# Fitting a minibinder to a cyanobacterial peptidase A2 domain

How can a small protein cover exposed leucines while also accommodating the charged side chains around them? That is the problem posed by this site on a peptidase A2 domain-containing protein from Cyanophyceae. Nothing here is measured: every structure and every effect on binding is computed.

Target: MGEVRVTVKLINATDEKLINRGLLNPNLLRVYETQALVDTGATHAVIPMNIVQLLGLKISGQQIAEFADSRQEVVGLTSSVIIQIEGLDTIQTALVTGSEVLIGQTVLEDLNLLVDCRGERLTLNSKTS

Starting binder: DKKFSELQDFLLAFLNDEQRKQFEEFLDDFAEASDDDDDDDDEFVYKFIKEFFKFFAKLLASQ

Predicted structure:
């Protein structure tokens, strides 16, 4: 089976809130677009530190992350980030670790998306309400 | 509203790259301080405008 990768747009949720209130001009919105790896074995989204810094996200908590090799580490949690996939938005906190963006179960469930491993894509889950 | 937006554009046009990063830090600090307080929109807007002008007053004093 091949890896499933999807284009994601990461958006600073604080900037969006200020823009919606007329307090920040829209051209100042901090966003980052990249390819993310979809990992159904992960609960939370993962964002590398360099991308966290580019977006101006704060690190405000800690969580234990468990990796596929059963390794565990304590990692930071971001402030709120908007994750946009194929025009669908979800607001999440993400784990700060690794070298690439990972999309986990919380994003997939909130956006009602299924992973098609053989087609190497995400599809809309028409069976959930 | 549009008046504050025009003022914001005017003031930000004078910032260099480092001062622009300081403004971004101000945005982040304001948001973190107000996360737990989901008060009236008018109070939120007033607080931001007040802190915005404090930021620029401090910036001018550092020159």
């Amino acid at each position: 089976m091949g890896e499933v990768r999807v284009t994601v747009k990461l958006i600073n949720a604080t900037d969006e809130k200020l823009i919606n209130r007329g307090l920040l001009n829209p051209n100042l919105l901090r966003v980052y677009e990249t390819q993310a790896l979809v990992d159904t074995g992960a609960t939370h989204a993962v964002i590398p530190m360099n991308i966290v810094q580019l977006l101006g996200l704060k690190i405000s908590g800690q969580q234990i992350a468990e990796f596929a090799d059963s390794r565990q580490e304590v990692v930071g949690l971001t402030s709120s980030v908007i994750i946009q996939i194929e025009g669908l938005d979800t607001i999440q906190t993400a784990l700060v670790t690794g070298s690439e963006v990972l999309i986990g179960q919380t994003v997939l469930e909130d956006l009602n998306l299924l992973v098609d491993c053989r087609g190497e894509r995400l599809t809309l889950n028409s069976k959930t309400s | 509203d549009k008046k504050f937006s025009e003022l914001q554009d005017f003031l930000l046009a004078f910032l260099n790259d480092e001062q622009r990063k300081q403004f971004e830090e101000f945005l982040d600090d304001f948001a973190e301080a107000s996360d737990d307080d989901d008060d009236d929109d008018d109070e939120f807007v007033y607080k931001f405008i007040k802190e915005f002008f404090k930021f620029f007053a401090k910036l001018l004093a550092s020159q």

The binder has 63 residues and three helices. They face the target's Leu18, Leu23 and Leu24, with its Lys17, Arg21, Asn25, Arg30 and Lys58 nearby. Each variant is compared with the parent, the best design up to that point.

## The second helix

Is changing binder leucine 27 to asparagine neutral for binding?

Prediction: No, it is beneficial. Leu27 rests against target Leu24, whereas Asn27 lies against Leu18. Binder Glu24 gains a salt bridge to target Arg30, but the first helix loses hydrogen bonds to Asn25 and packing on Leu24. This mixed exchange does not clearly explain the gain. The variant becomes the parent.

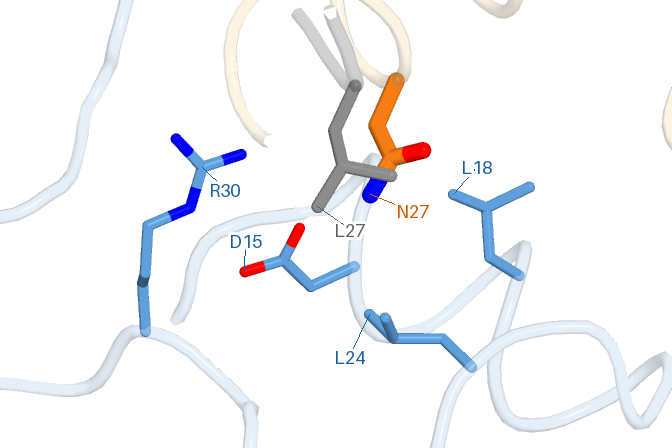
Leucine 27 to asparagine near target Leu18 and Leu24, with the old side chain gray, the new one orange and target residues blue. Only one of the repeated predictions is pictured each time, with dashes for its possible hydrogen bonds; a bond that most other predictions lack is treated as absent in the text.

Does binding survive glutamate 24 to methionine and asparagine 27 to glutamine intact?

Prediction: No, it weakens greatly. In the parent, Glu24 pairs with target Arg30 and Asn27 touches Leu18. Methionine cannot form that salt bridge, and glutamine needs more room than asparagine. Either could matter, but the variant cannot be placed reliably on the target. The parent stays.

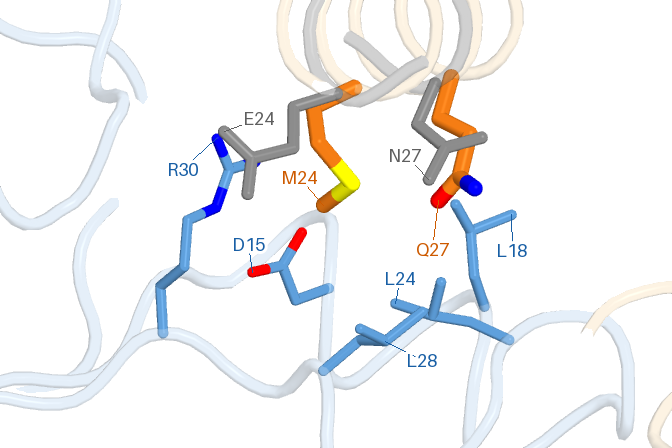
Glutamate 24 to methionine and asparagine 27 to glutamine, with target Leu18, Leu24 and Arg30.

Do aspartate 29 to serine and glutamate 32 to glutamine reduce binding?

Prediction: Yes, they reduce it. Asp29 forms a salt bridge with target Lys58, while Ser29 makes no lasting contact. Residue 32 only grazes Lys58 in either form. Removing negative charge near a lysine plausibly costs attraction, though the two effects cannot be separated. Neither change is kept.

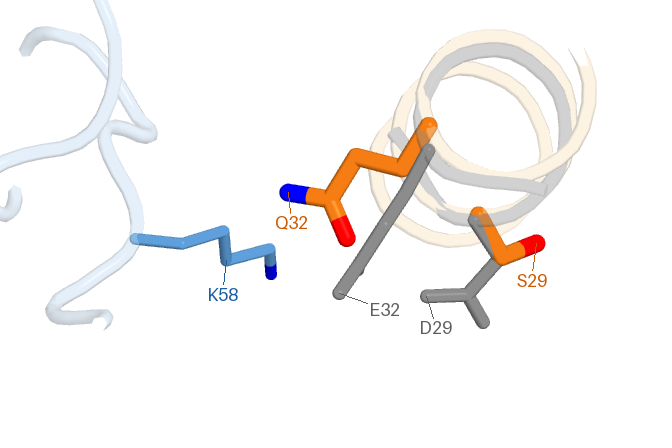
Aspartate 29 to serine and glutamate 32 to glutamine, with target Lys58.

## Around the target's leucines

Do phenylalanine 44 to leucine and phenylalanine 48 to tyrosine impair binding?

Prediction: Yes, binding is impaired. Both parent rings cover target Leu18 and Leu23, and Phe44 also reaches Lys17 and Arg21. Leucine offers less surface and tyrosine adds a hydroxyl, but the variant's position is too uncertain to show what either does. The parent stays.

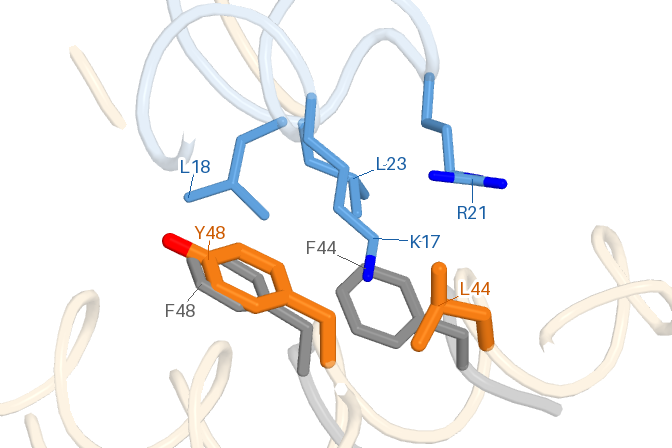
Phenylalanine 44 to leucine and phenylalanine 48 to tyrosine, with target Lys17, Leu18, Arg21 and Leu23.

Are aspartate 9 to leucine and glutamate 24 to tyrosine neutral together?

Prediction: No, they are highly beneficial. Leu9 gives up aspartate's hydrogen bond to target Asn25 but still lies against it and now reaches Leu28. Tyr24 trades the Arg30 salt bridge for packing on Arg30 and Leu28, plus a hydrogen bond to the Leu28 backbone. Binder Ser5 and Gln8 gain contacts, while Asp29, Ala31 and Phe44 lose some. Covering Leu28 from two helices probably outweighs those losses. Both changes enter the parent.

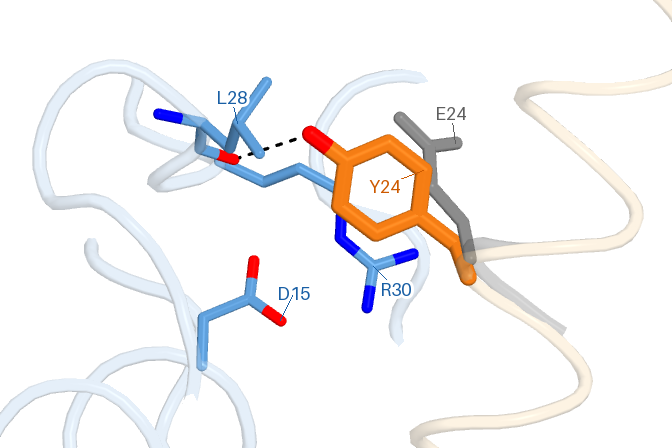
Glutamate 24 to tyrosine, with target Asp15, Leu28 and Arg30.

Does binding come through valine 45 to leucine intact?

Prediction: No, it weakens. Val45 sits against target Leu23, and Leu45 touches both Leu23 and Arg21. The added contact does not explain the decline; perhaps the longer side chain fits this space less comfortably. Valine stays.

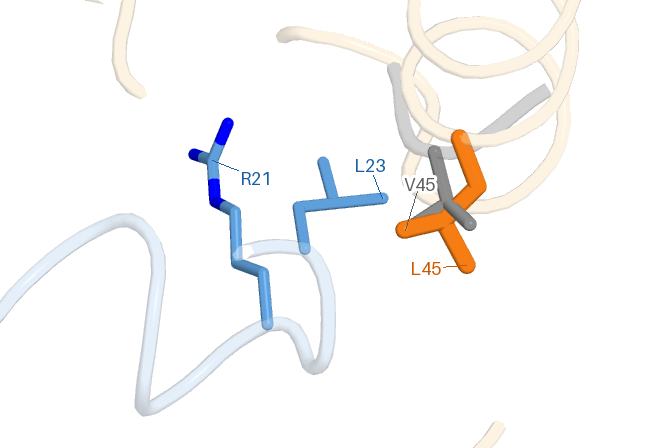
Valine 45 to leucine, with target Arg21 and Leu23.

Do aspartate 1 to tyrosine and leucine 9 to glutamate reduce binding?

Prediction: Yes, they reduce it. Asp1 only brushes target Gly22, and Tyr1 finds no stable contact. Glu9 keeps Asn25 but loses Leu28. Binder Ser5 and Gln8 also lose contacts, although Phe44 regains Lys17. A charge beside Leu28 is the likelier cause, but it is not tested alone. The parent stays.

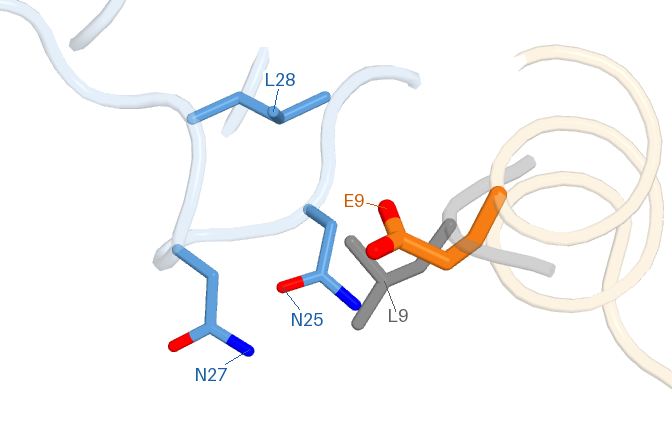
Leucine 9 to glutamate, with target Asn25, Asn27 and Leu28.

Is binding impaired by combining glutamate 6 to glutamine, phenylalanine 23 to methionine, aspartate 28 to glutamate and phenylalanine 44 to methionine?

Prediction: Yes, it is impaired. Gln6 loses a faint contact with target Asn25. Met23 hardly reaches Leu24 and Leu28, which the ring covered, and Met44 loses Leu18. Glu28 gains hydrogen bonds to Asn12 and Thr14 and keeps the Arg30 salt bridge, but loses the one to Lys58. Poorer leucine coverage may outweigh the new bonds. None of the changes is kept.

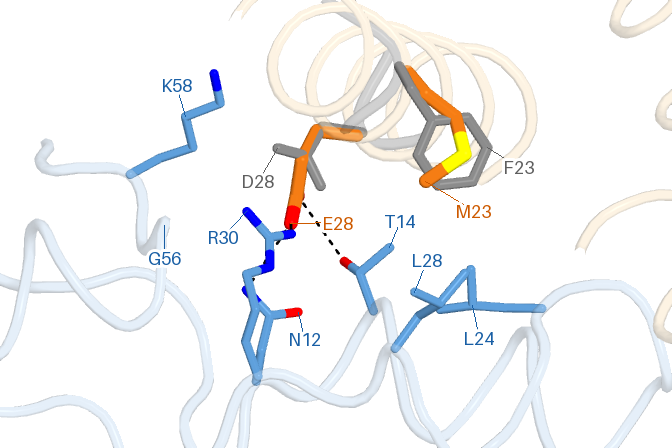
Aspartate 28 to glutamate and phenylalanine 23 to methionine, with target Asn12, Thr14, Leu24, Leu28, Arg30 and Lys58.

Are phenylalanine 4 to valine, leucine 9 to threonine, arginine 20 to methionine and phenylalanine 48 to isoleucine neutral as a set?

Prediction: No, they are highly detrimental. In the parent, Phe4 and Phe48 cover target Leu23, Phe48 also covers Leu18, Leu9 meets Asn25 and Leu28, and Arg20 skims Leu28. Smaller side chains at 4, 9 and 48 could leave these leucines exposed, but no dependable arrangement emerges to confirm this. The parent stays.

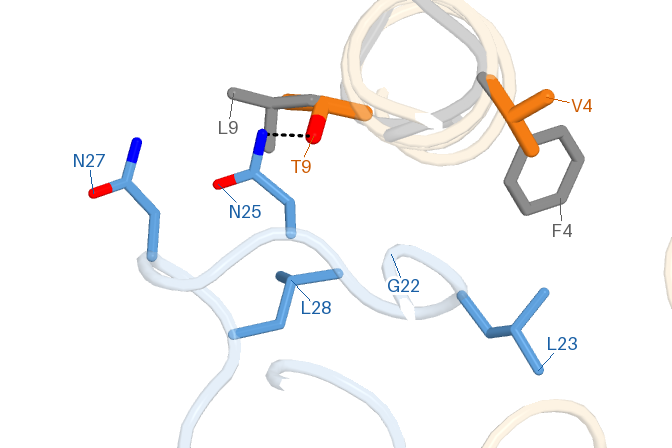
Leucine 9 to threonine and phenylalanine 4 to valine, with target Leu23, Asn25 and Leu28.

## The third helix

Does binding survive phenylalanine 48 to tyrosine on its own?

Prediction: Yes, essentially intact. Either ring covers target Leu18 and Leu23. Binder Ser5 and Gln8 lose some contacts, while Phe44 gains Lys17. This tolerance points to Leu44 as the trouble in the earlier pairing, although the parent has since changed. Phe48 stays.

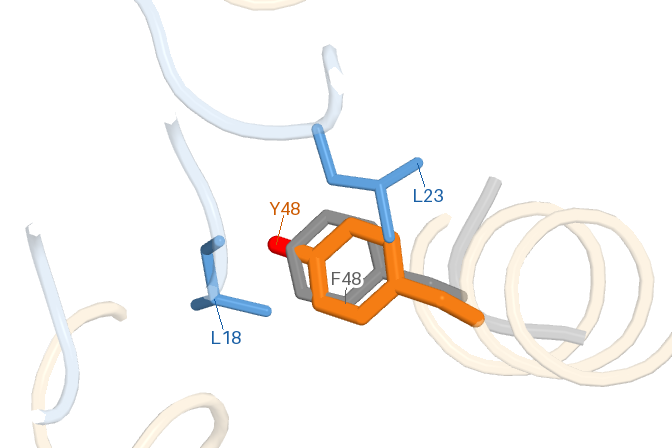
Phenylalanine 48 to tyrosine, with target Leu18 and Leu23.

Does leucine 59 to valine reduce binding?

Prediction: No, binding holds. Neither side chain makes sustained contact with the target, which presumably explains the indifference. Leucine is retained.

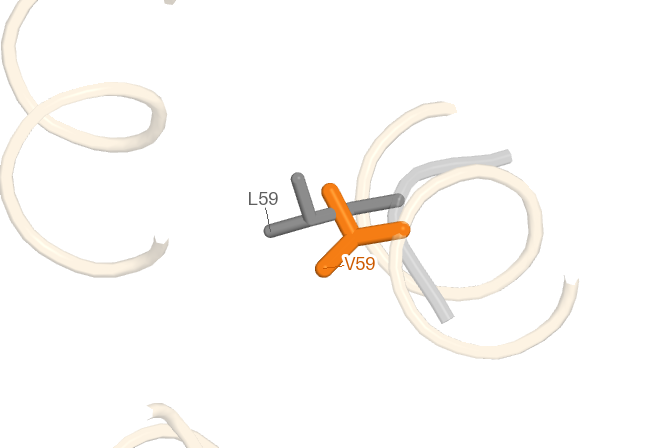
Leucine 59 to valine, with no target residue close enough to draw.

## The rim of the site

Does tyrosine 24 to lysine impair binding?

Prediction: Yes, severely. Lys24 loses the packing and backbone hydrogen bond at target Leu28 and scarcely touches Arg30. Binder Ser5 and Gln8 also lose hydrogen bonds to Asn25. This single change shows that position 24 matters, probably because lysine both uncovers Leu28 and brings positive charge toward an arginine. Tyrosine stays.

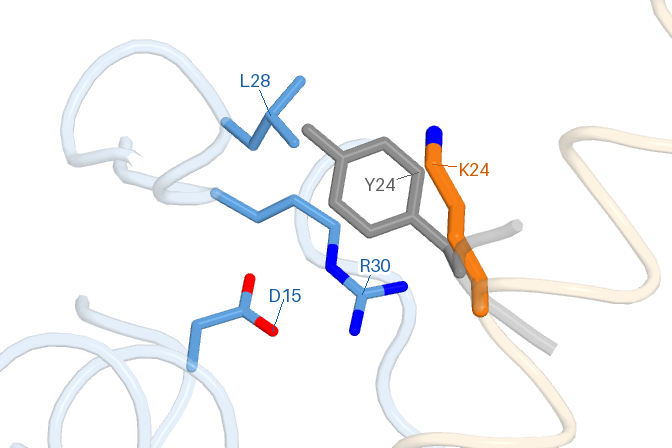
Tyrosine 24 to lysine, with target Asp15, Leu28 and Arg30.

Is the combination of leucine 12 to valine, lysine 21 to alanine, alanine 31 to valine and serine 34 to alanine neutral?

Prediction: No, it is beneficial. Val12 keeps leucine's contact with target Leu28, and positions 21 and 34 make no regular contact before or after. Ala31 barely reaches Thr14, whereas Val31 rests on Thr14 and Leu18. Binder Leu9 also gains target Asn27, and Asp36 forms a salt bridge with Lys17. Valine 31 may fill a gap, but the credit belongs to the set. All four changes enter the parent.

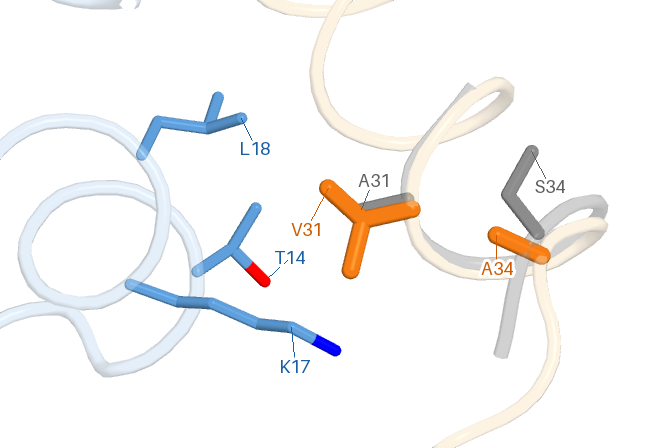
Alanine 31 to valine and serine 34 to alanine, with target Thr14, Lys17 and Leu18.

## The first and third helices

Does binding survive serine 5 to leucine and isoleucine 49 to lysine intact?

Prediction: Yes, it is about the same. Leu5 keeps the backbone hydrogen bond and packing at target Asn25 and spreads onto Gly22, Leu23 and Leu24. Lys49 still touches Leu23, presumably through its hydrocarbon stem. Both changes may be neutral, or they may cancel. Neither is kept.

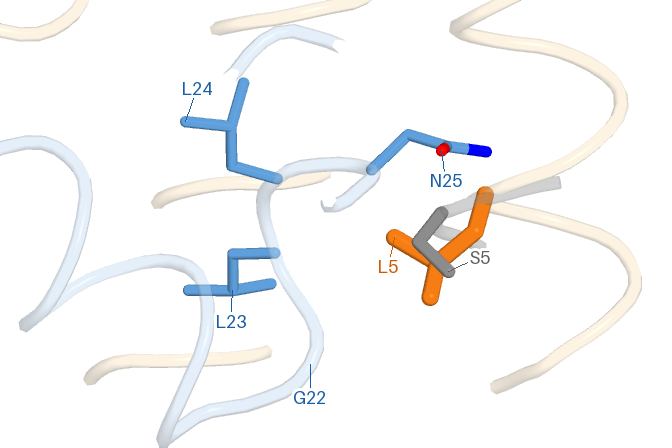
Serine 5 to leucine, with target Gly22, Leu23, Leu24 and Asn25.

Does phenylalanine 48 to threonine reduce binding?

Prediction: Yes, greatly. Thr48 keeps target Leu23 but no longer reaches Leu18. Binder Phe44 also loses Leu18, Ile49 loses Leu23, and Asp36 loses its salt bridge to Lys17. Since tyrosine is tolerated, a large ring seems to span both leucines and steady its neighbors. Phe48 stays.

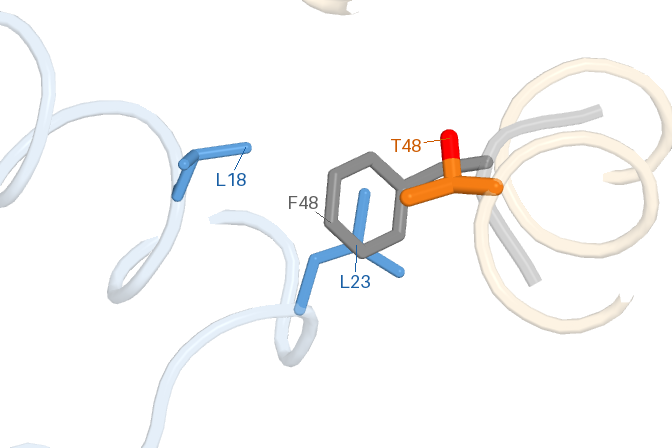
Phenylalanine 48 to threonine, with target Leu18 and Leu23.

Does serine 62 to alanine impair binding?

Prediction: No, binding is left intact. This position near the binder's end does not engage the target with either side chain. Serine is retained.

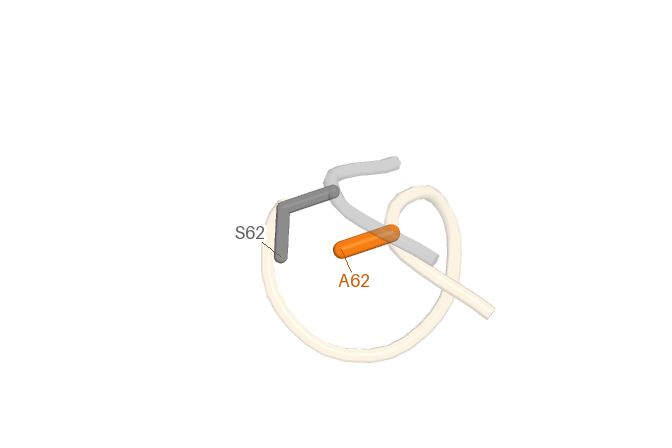
Serine 62 to alanine, with no target residue close enough to draw.

## What the target wants

The best design carries Leu9, Val12, Ala21, Tyr24, Asn27, Val31 and Ala34. It is predicted to bind far better than the starting design, with a confidently modelled interface.

Final binder: DKKFSELQLFLVAFLNDEQRAQFYEFNDDFVEAADDDDDDDDEFVYKFIKEFFKFFAKLLASQ

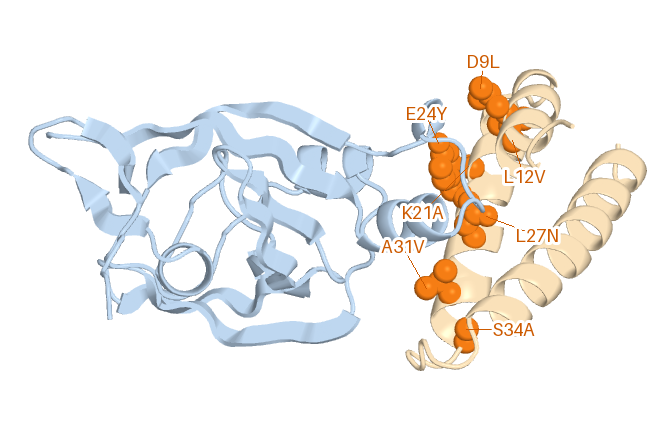
The final complex, with the target pale blue, the binder pale orange and side chains that differ from the start as orange spheres.

The predictions favor covering the target's leucines with well-fitted nonpolar groups. Its Leu18 and Leu23 suit an aromatic ring at binder position 48, supported by Phe44, a compact Val45 and Phe4. Its Leu28 suits Leu9, Val12, Phe23 and Tyr24, the last also bonding to the backbone. Asn27 and Val31 complete the cover of Leu18, although several of these preferences rest on combined changes.

Around this core, the favored design keeps hydrogen bonds from Ser5 and Gln8 to the target's Leu23–Asn25 loop. Binder Asp28 pairs with target Arg30 and Lys58, Asp36 with Lys17, and Asp41 with Arg21.

The predictions argue most clearly against threonine at 48, lysine at 24 and leucine at 45. More tentatively, they discourage a charge at 9, replacing the rings at 23 and 44, and removing acidic residues near target Lys58.